# Shaping a minibinder against SdrP

Our target is SdrP, a transcriptional regulator from Thermus thermophilus. The site we are looking at spans several strands and their neighboring loops, where acidic side chains lie beside nonpolar and aromatic ones.

The target sequence: TQVRETVSFKAGDVILYPGVPGPRDRAYRVLEGLVRLEAVDEEGNALTLRLVRPGGFFGEEALFGQERIYFAEAATDVRLEPLPENPDPELLKDLAQHLSQGLAEAYRRIERLATQRLKNRMAAALLELSETPLAHEEEGKVVLKATHDELAAAVGSVRETVTKVIGELAREGYIRSGYGKIQLLDLKGLKELAESRGQGR

The starting design, an 82-residue minibinder: DEIIEKVIEFAIKAFKKHLKKILKVNGLDDDDDDDGDIAAQVAKLSHPLRKLLMANVLQEAARKYDPDEVLIVYQTAKKLLR

Co-folded model of the target and the binder:
Amino acid sequence: TQVRETVSFKAGDVILYPGVPGPRDRAYRVLEGLVRLEAVDEEGNALTLRLVRPGGFFGEEALFGQERIYFAEAATDVRLEPLPENPDPELLKDLAQHLSQGLAEAYRRIERLATQRLKNRMAAALLELSETPLAHEEEGKVVLKATHDELAAAVGSVRETVTKVIGELAREGYIRSGYGKIQLLDLKGLKELAESRGQGR
Amino acid sequence: DEIIEKVIEFAIKAFKKHLKKILKVNGLDDDDDDDGDIAAQVAKLSHPLRKLLMANVLQEAARKYDPDEVLIVYQTAKKLLR
């Protein structure tokens, strides 16, 4: 039988906690919304490891009994499909394909952390978020629903430093910031920043 | 019943222990805090620290209790975090 159950979480809910998966832990496919995979240290500094969009998977370590090192949190309201405990080979192939894409995204985040200045990583993060359910359009412009704390996690920094970088981007005409919103004003300029190391003006 | 009550007592103790530890590590503890005012103490925590607190409580519970009992610990701690 192919009865598929779904579960829902509200924005801000933690779906999976770090640790050895228990018998109730499930792997999930995202049906709607955005799930954020995040590491948190003892000082509360957060680092986004991966964003999981509709069609993507997370929590797969539960299928293999592997320790989870991340929090999975709903970045928006989400609807999820739990995977069966013994996925058939076709589902396992689909899972493997999506995990390969997720690994590539993780490698790119590592590369940006190692090779780009914060301002350039911020431009990349804003563009990535603009292609998720955290974005909408107002008056022909892309508007992101994101706080400075969320952006700090996305770029591997802290809120105070991110606030300064957001201010710089705003003064330079790339964005407009306010009230937990960021409007993208110069998409082409942001793309150029995201592709450079941050030298040269 | 008595088993459930013991699990709830464990959850509260573990929560308070890990809350105190997180507050101390982050320089948020205050020797003059009112005893038992958990809500005021939790209010000092950022969202990432609240998640960390829950993770620490659940990891401690998982070493001692089966999954149904760990669920009770989770529900108890979630109410304290509210």

Every structure and every verdict on binding here comes from computation, with no experiment behind it.

At the start, the binder's helix 3 supplies most of the interface, with helices 1 and 4 touching the target's loops. We compare each variant with the parent, meaning the best design so far, and substitutions always refer to the binder.

## 1. p.Leu49Arg, p.Lys51His and p.Met54Leu

We begin in helix 3, where Leu49 rests on target Gly44 and Met54 on target Tyr17. Binder Lys51 lies against the target's Val14 and Phe71 and forms salt bridges with its Glu38 and Glu73.

The variant scores far below the parent and is dropped. The model cannot place it reliably, so we have no new contacts to read. Losing the lysine's charge pairing is a plausible cause, but any of the substitutions could contribute.

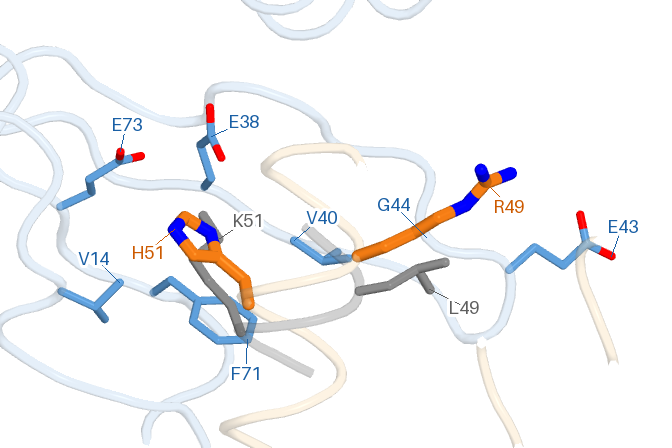
Here are p.Lys51His and p.Leu49Arg, old side chains gray and new ones orange, with target residues including Glu38, Gly44 and Glu73 in blue. Dashes in these pictures mark polar contacts in a single prediction; some don't hold up in repeat predictions, and the text doesn't count them.

## 2. p.His47Tyr, p.Leu49Tyr and p.Pro67Tyr

In helix 3, His47 hydrogen-bonds to target Glu73 and Leu49 touches target Gly44. In helix 4, Pro67 meets target Pro23.

The calculation strongly disfavors this combination, so the parent stays. Again, no dependable bound arrangement emerges. The bulky rings may be too much to accommodate together, though we cannot single one out.

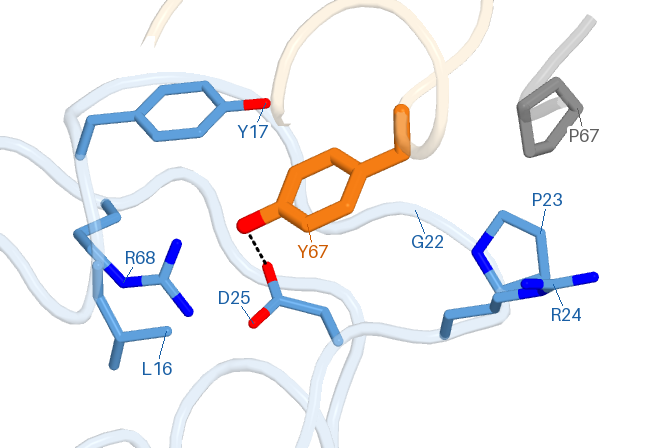
We see p.Pro67Tyr with target Tyr17, Pro23 and Arg24.

## 3. p.His47Lys and p.Pro48Ser

Binder His47 has its hydrogen bond to target Glu73, and its neighbor Pro48 sits against target Val40 and Gly44.

The result is about level with the parent, which we keep. Lys47 forms a salt bridge with the same glutamate, and Ser48 retains the proline's partners. Apparently both positions have some latitude.

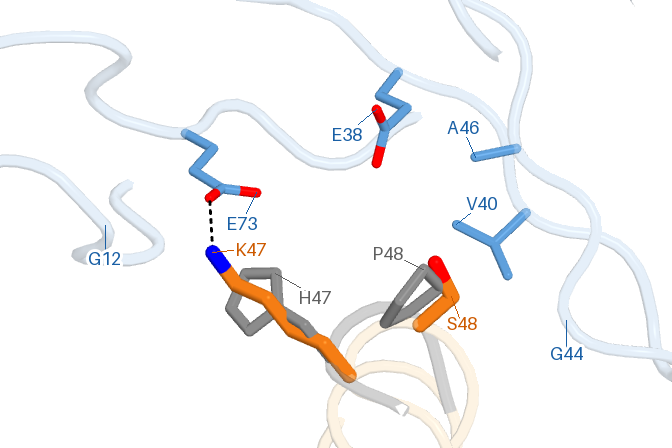
Target Val40, Gly44 and Glu73 accompany p.Pro48Ser and p.His47Lys.

## 4. p.Tyr74Gln

Tyr74, in the binder's helix 4, leans against target Tyr17.

This variant is slightly superior by the score and becomes the parent. Gln74 hardly reaches the target's tyrosine, so the contacts do not explain the gain. They do suggest that this aromatic pairing is dispensable.

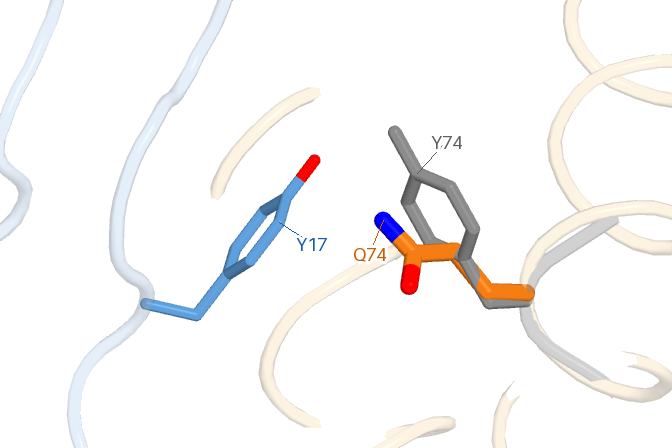
This view shows p.Tyr74Gln beside target Tyr17.

## 5. p.His47Tyr and p.Asp68Gln

We return to binder His47, the partner of target Glu73, and also change Asp68 in helix 4, which forms a salt bridge with target Arg24.

By the model, the variant is less likely to bind, and it is set aside. Tyr47 keeps the glutamate hydrogen bond and adds one to the backbone of target Gly12, while Gln68 hydrogen-bonds to the arginine. Either the lost charge pair or the larger ring could be the cost.

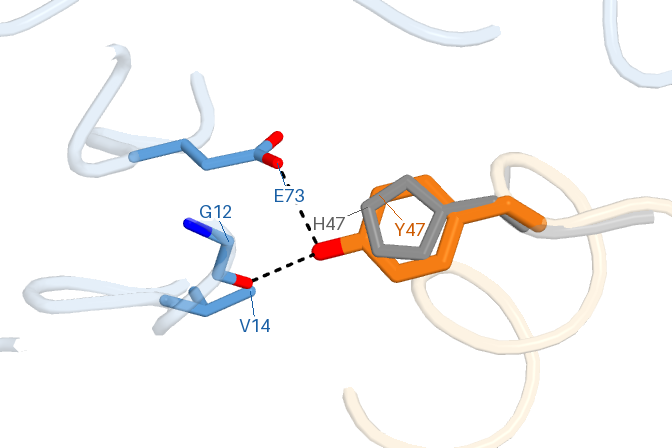
Here p.His47Tyr appears with target Gly12, Val14 and Glu73.

## 6. p.Val25Ile

Val25, in the binder's helix 1, only grazes target Glu42.

The calculation has no real preference, and valine stays. Ile25 is just as marginal, so its extra carbon seems to find nothing useful to cover.

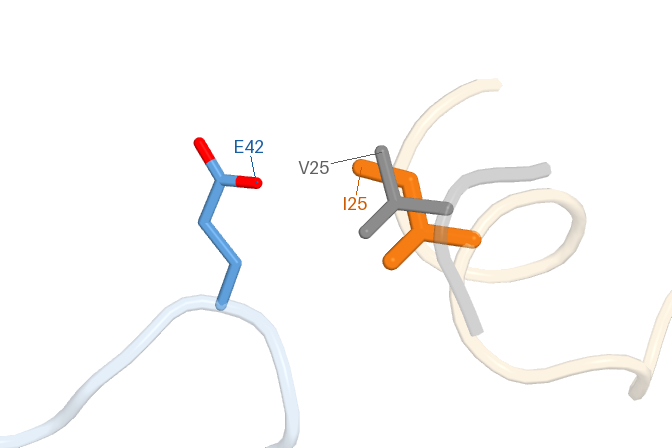
Target Glu42 is drawn beside p.Val25Ile.

## 7. p.His18Asn, p.Val25Ile and p.Gln74Tyr

In helix 1, His18 has no lasting target contact and Val25 brushes target Glu42. In helix 4, Gln74 scarcely meets target Tyr17.

The set is predicted to destabilize the complex slightly and is not kept. Tyr74 regains its aromatic partner, binder Pro48 loses target Val40, and the helix 1 substitutions add no contacts. Given variants 4 and 6, the returning tyrosine is the likeliest cause.

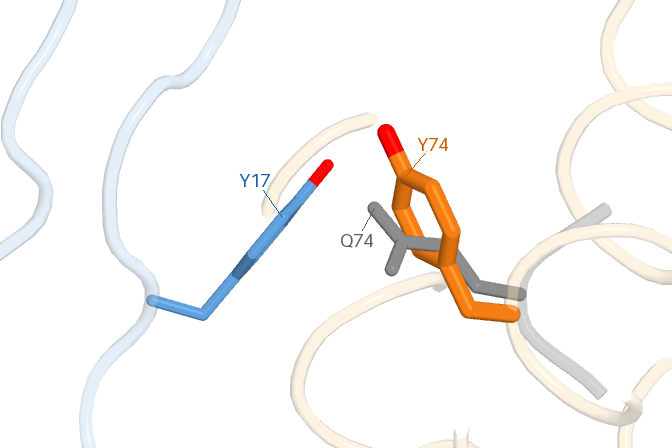
We see p.Gln74Tyr next to target Tyr17.

## 8. p.His18Asn, p.Leu49Gln and p.Leu81Met

Binder Leu49 touches target Gly44, while His18 and, in helix 4, Leu81 have no regular partner on the target.

This one scores about the same, leaving the parent in place. Gln49 hydrogen-bonds to the backbone of target Glu43, and binder Asn26 shifts its backbone bond from target Glu42 to Glu43. Asn18 and Met81 remain uninvolved. It looks like an even trade of packing for polar contact.

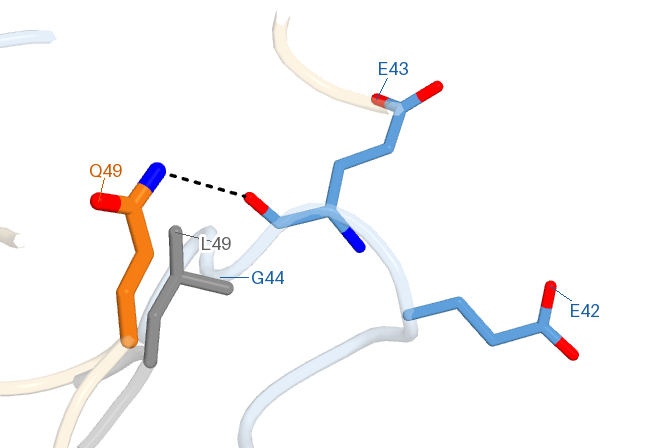
This is p.Leu49Gln alongside target Glu42, Glu43 and Gly44.

## 9. p.Leu52Tyr

Leu52, in the binder's helix 3, lies against target Glu42.

The calculation slightly favors tyrosine, and we carry it forward. Tyr52 spreads across target Val40, Asp41 and Glu42, and binder Val25 now settles against that glutamate, although some neighboring contacts lapse. The broader ring probably covers this junction of strand and loop more fully.

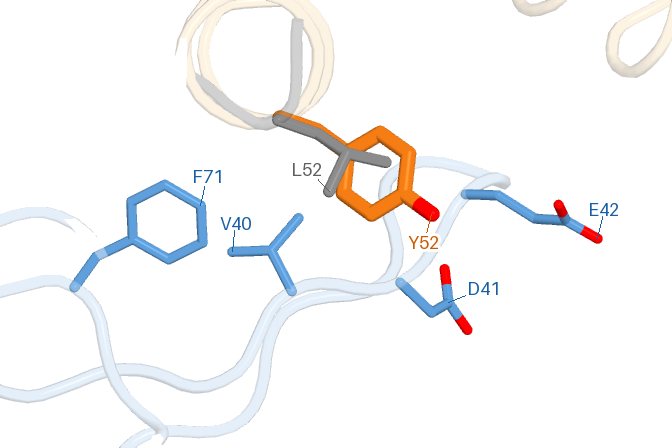
Target Val40, Asp41, Glu42 and Phe71 are shown with p.Leu52Tyr.

## 10. p.Pro48Asn and p.Asn56Lys

Both positions are in helix 3. In this parent, Pro48 touches only target Gly44, and Asn56 makes no persistent contact.

The pair scores slightly above the parent and replaces it. Asn48 contacts target Val40 and Gly44 and hydrogen-bonds to the glycine's backbone, which proline's side chain cannot do. That bond is an attractive explanation, but Lys56, though still without a partner, could help by adding positive charge toward an acidic site.

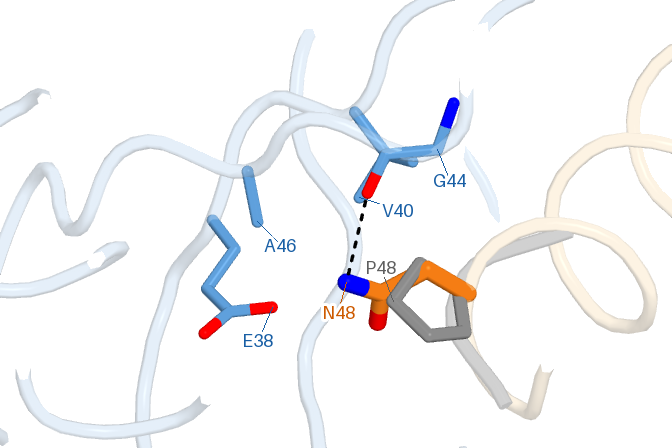
Here is p.Pro48Asn with target Val40, Gly44 and Ala46.

## 11. p.Lys21Arg, p.Leu49Gln and p.Gln74His

Lys21, in helix 1, has no consistent hold on the target. Binder Leu49 rests on target Glu43 and Gly44, and binder Gln74 skims target Tyr17.

Together the substitutions are predicted to stabilize the complex slightly, and all are kept. Arg21 forms a salt bridge with target Glu42, Gln49 hydrogen-bonds to the backbone of target Glu43, and His74 stays peripheral. Elsewhere, binder Gln59 bonds to the backbone of target Pro18, while helix 4 loses packing against target Pro23 and Arg24. The new salt bridge may matter, but it is not tested alone.

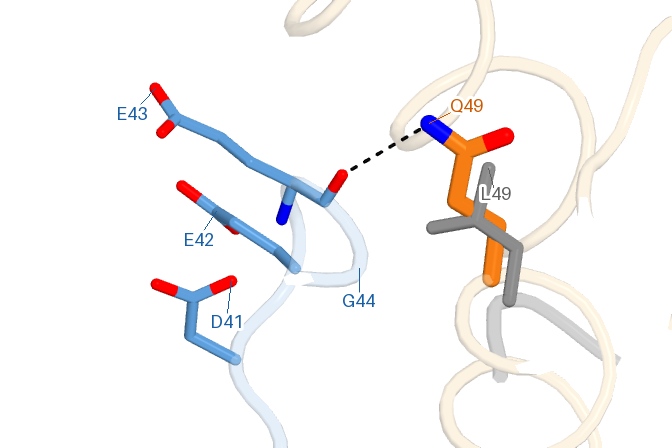
This view shows p.Leu49Gln by target Asp41 through Gly44.

## 12. p.Asp37Leu

Asp37 sits in a binder loop, with no stable contact across the interface.

The variant is neither superior nor inferior by the score, so it is not adopted. Leu37 finds no partner either, presumably because the loop is too far from the target.

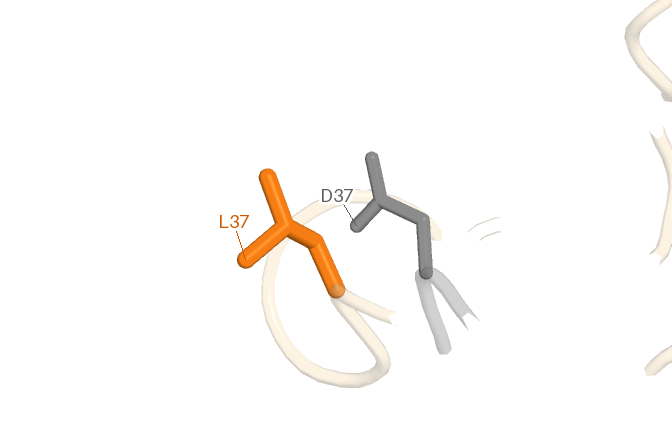
We see p.Asp37Leu with no target residue near enough to draw.

## 13. p.Asn48Asp, p.Val70Ile and p.His74Leu

Binder Asn48 touches target Val40 and bonds to the backbone of target Gly44. In helix 4, Val70 and His74 just brush target Val20 and Tyr17, respectively.

This variant is far less likely to bind, by the model, and the parent stands. Asp48 loses the backbone bond and brings a negative charge close to target Glu38 and Glu73. Ile70 meets target Pro23, and Leu74 remains marginal. Since neutral proline, serine and asparagine are all tolerated at position 48, repulsion is the leading suspect, although the other substitutions may share the blame.

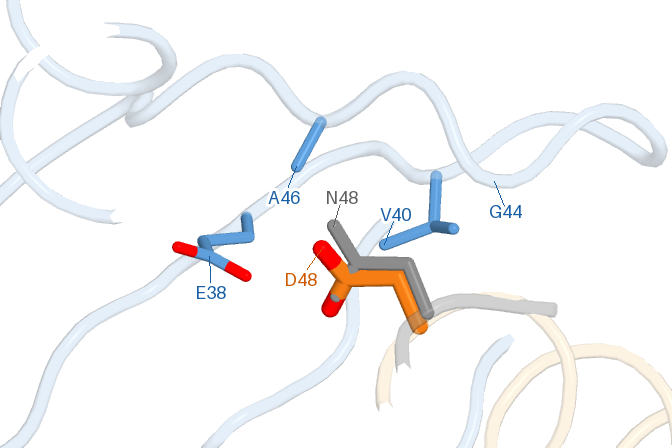
Target Glu38, Val40, Gly44 and Ala46 appear with p.Asn48Asp.

## 14. p.Val70Tyr

Val70, in the binder's helix 4, makes only glancing contact with target Val20.

The prediction is essentially unchanged, and valine remains. Tyr70 lies against target Gly22 and Pro23, but helix 3 gives up some packing, including binder Leu58 on target Val20. The gains and losses may simply cancel.

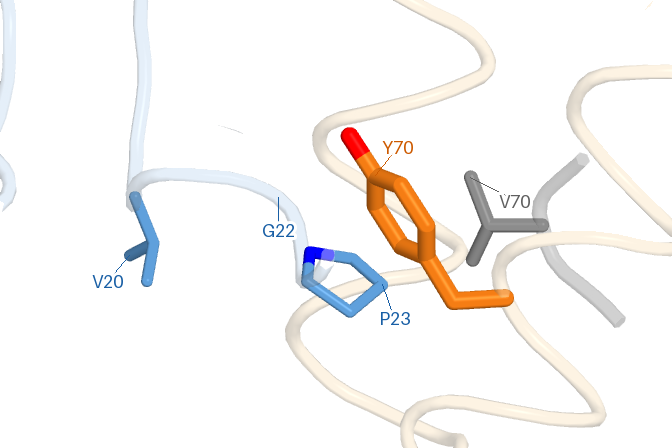
Here p.Val70Tyr is drawn with target Val20, Gly22 and Pro23.

## 15. p.Gln49Leu

Binder Gln49 touches target Glu43 and hydrogen-bonds to its backbone.

The reversion is about as likely to bind, by the model, so glutamine stays. Leu49 rests on target Glu43 and Gly44 without that bond. This suggests that the gain in variant 11 owes little to position 49.

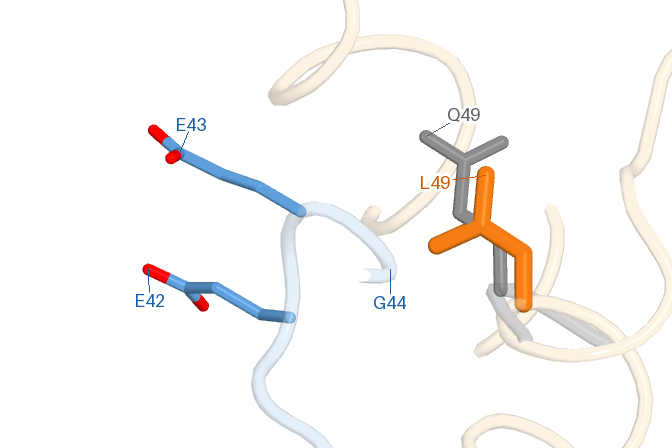
This is p.Gln49Leu beside target Glu42, Glu43 and Gly44.

## What the predictions favor

The best design is variant 11, carrying p.Lys21Arg, p.Pro48Asn, p.Leu49Gln, p.Leu52Tyr, p.Asn56Lys and p.Tyr74His. Each accepted step is slight, yet the result scores far above the start, with a confidently predicted interface.

Its sequence: DEIIEKVIEFAIKAFKKHLKRILKVNGLDDDDDDDGDIAAQVAKLSHNQRKYLMAKVLQEAARKYDPDEVLIVHQTAKKLLR

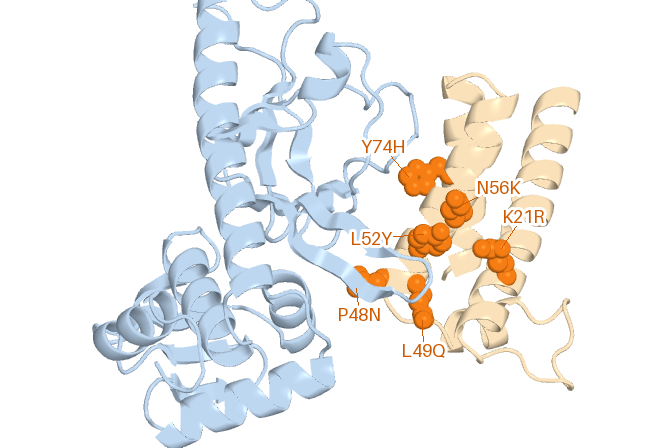
The whole final complex shows the target in pale blue and the binder in pale orange, with side chains that differ from the start as orange spheres.

The predictions favor an interface carried by helix 3. Binder Lys51, never changed alone, pairs its charge with target Glu38 and Glu73 and lies against target Val14 and Phe71. Around it, the model accepts histidine or lysine at binder position 47 and leucine or glutamine at 49. It prefers tyrosine at 52 and, less certainly, a neutral hydrogen-bond donor at 48.

Farther along, the binder's nonpolar Met54, Ala55, Leu58 and Ala62 cover the target's Tyr17 loop and Phe71, while binder Gln59 bonds to that loop's backbone. From helix 1, Arg21, Val25 and Asn26 gather around target Glu42.

What should we avoid? The calculation mildly disfavors tyrosine at binder position 74. On the evidence of combined substitutions, it also argues against replacing Lys51, crowding tyrosines into positions 47, 49 and 67, and placing an acid at 48 beside the target's glutamates.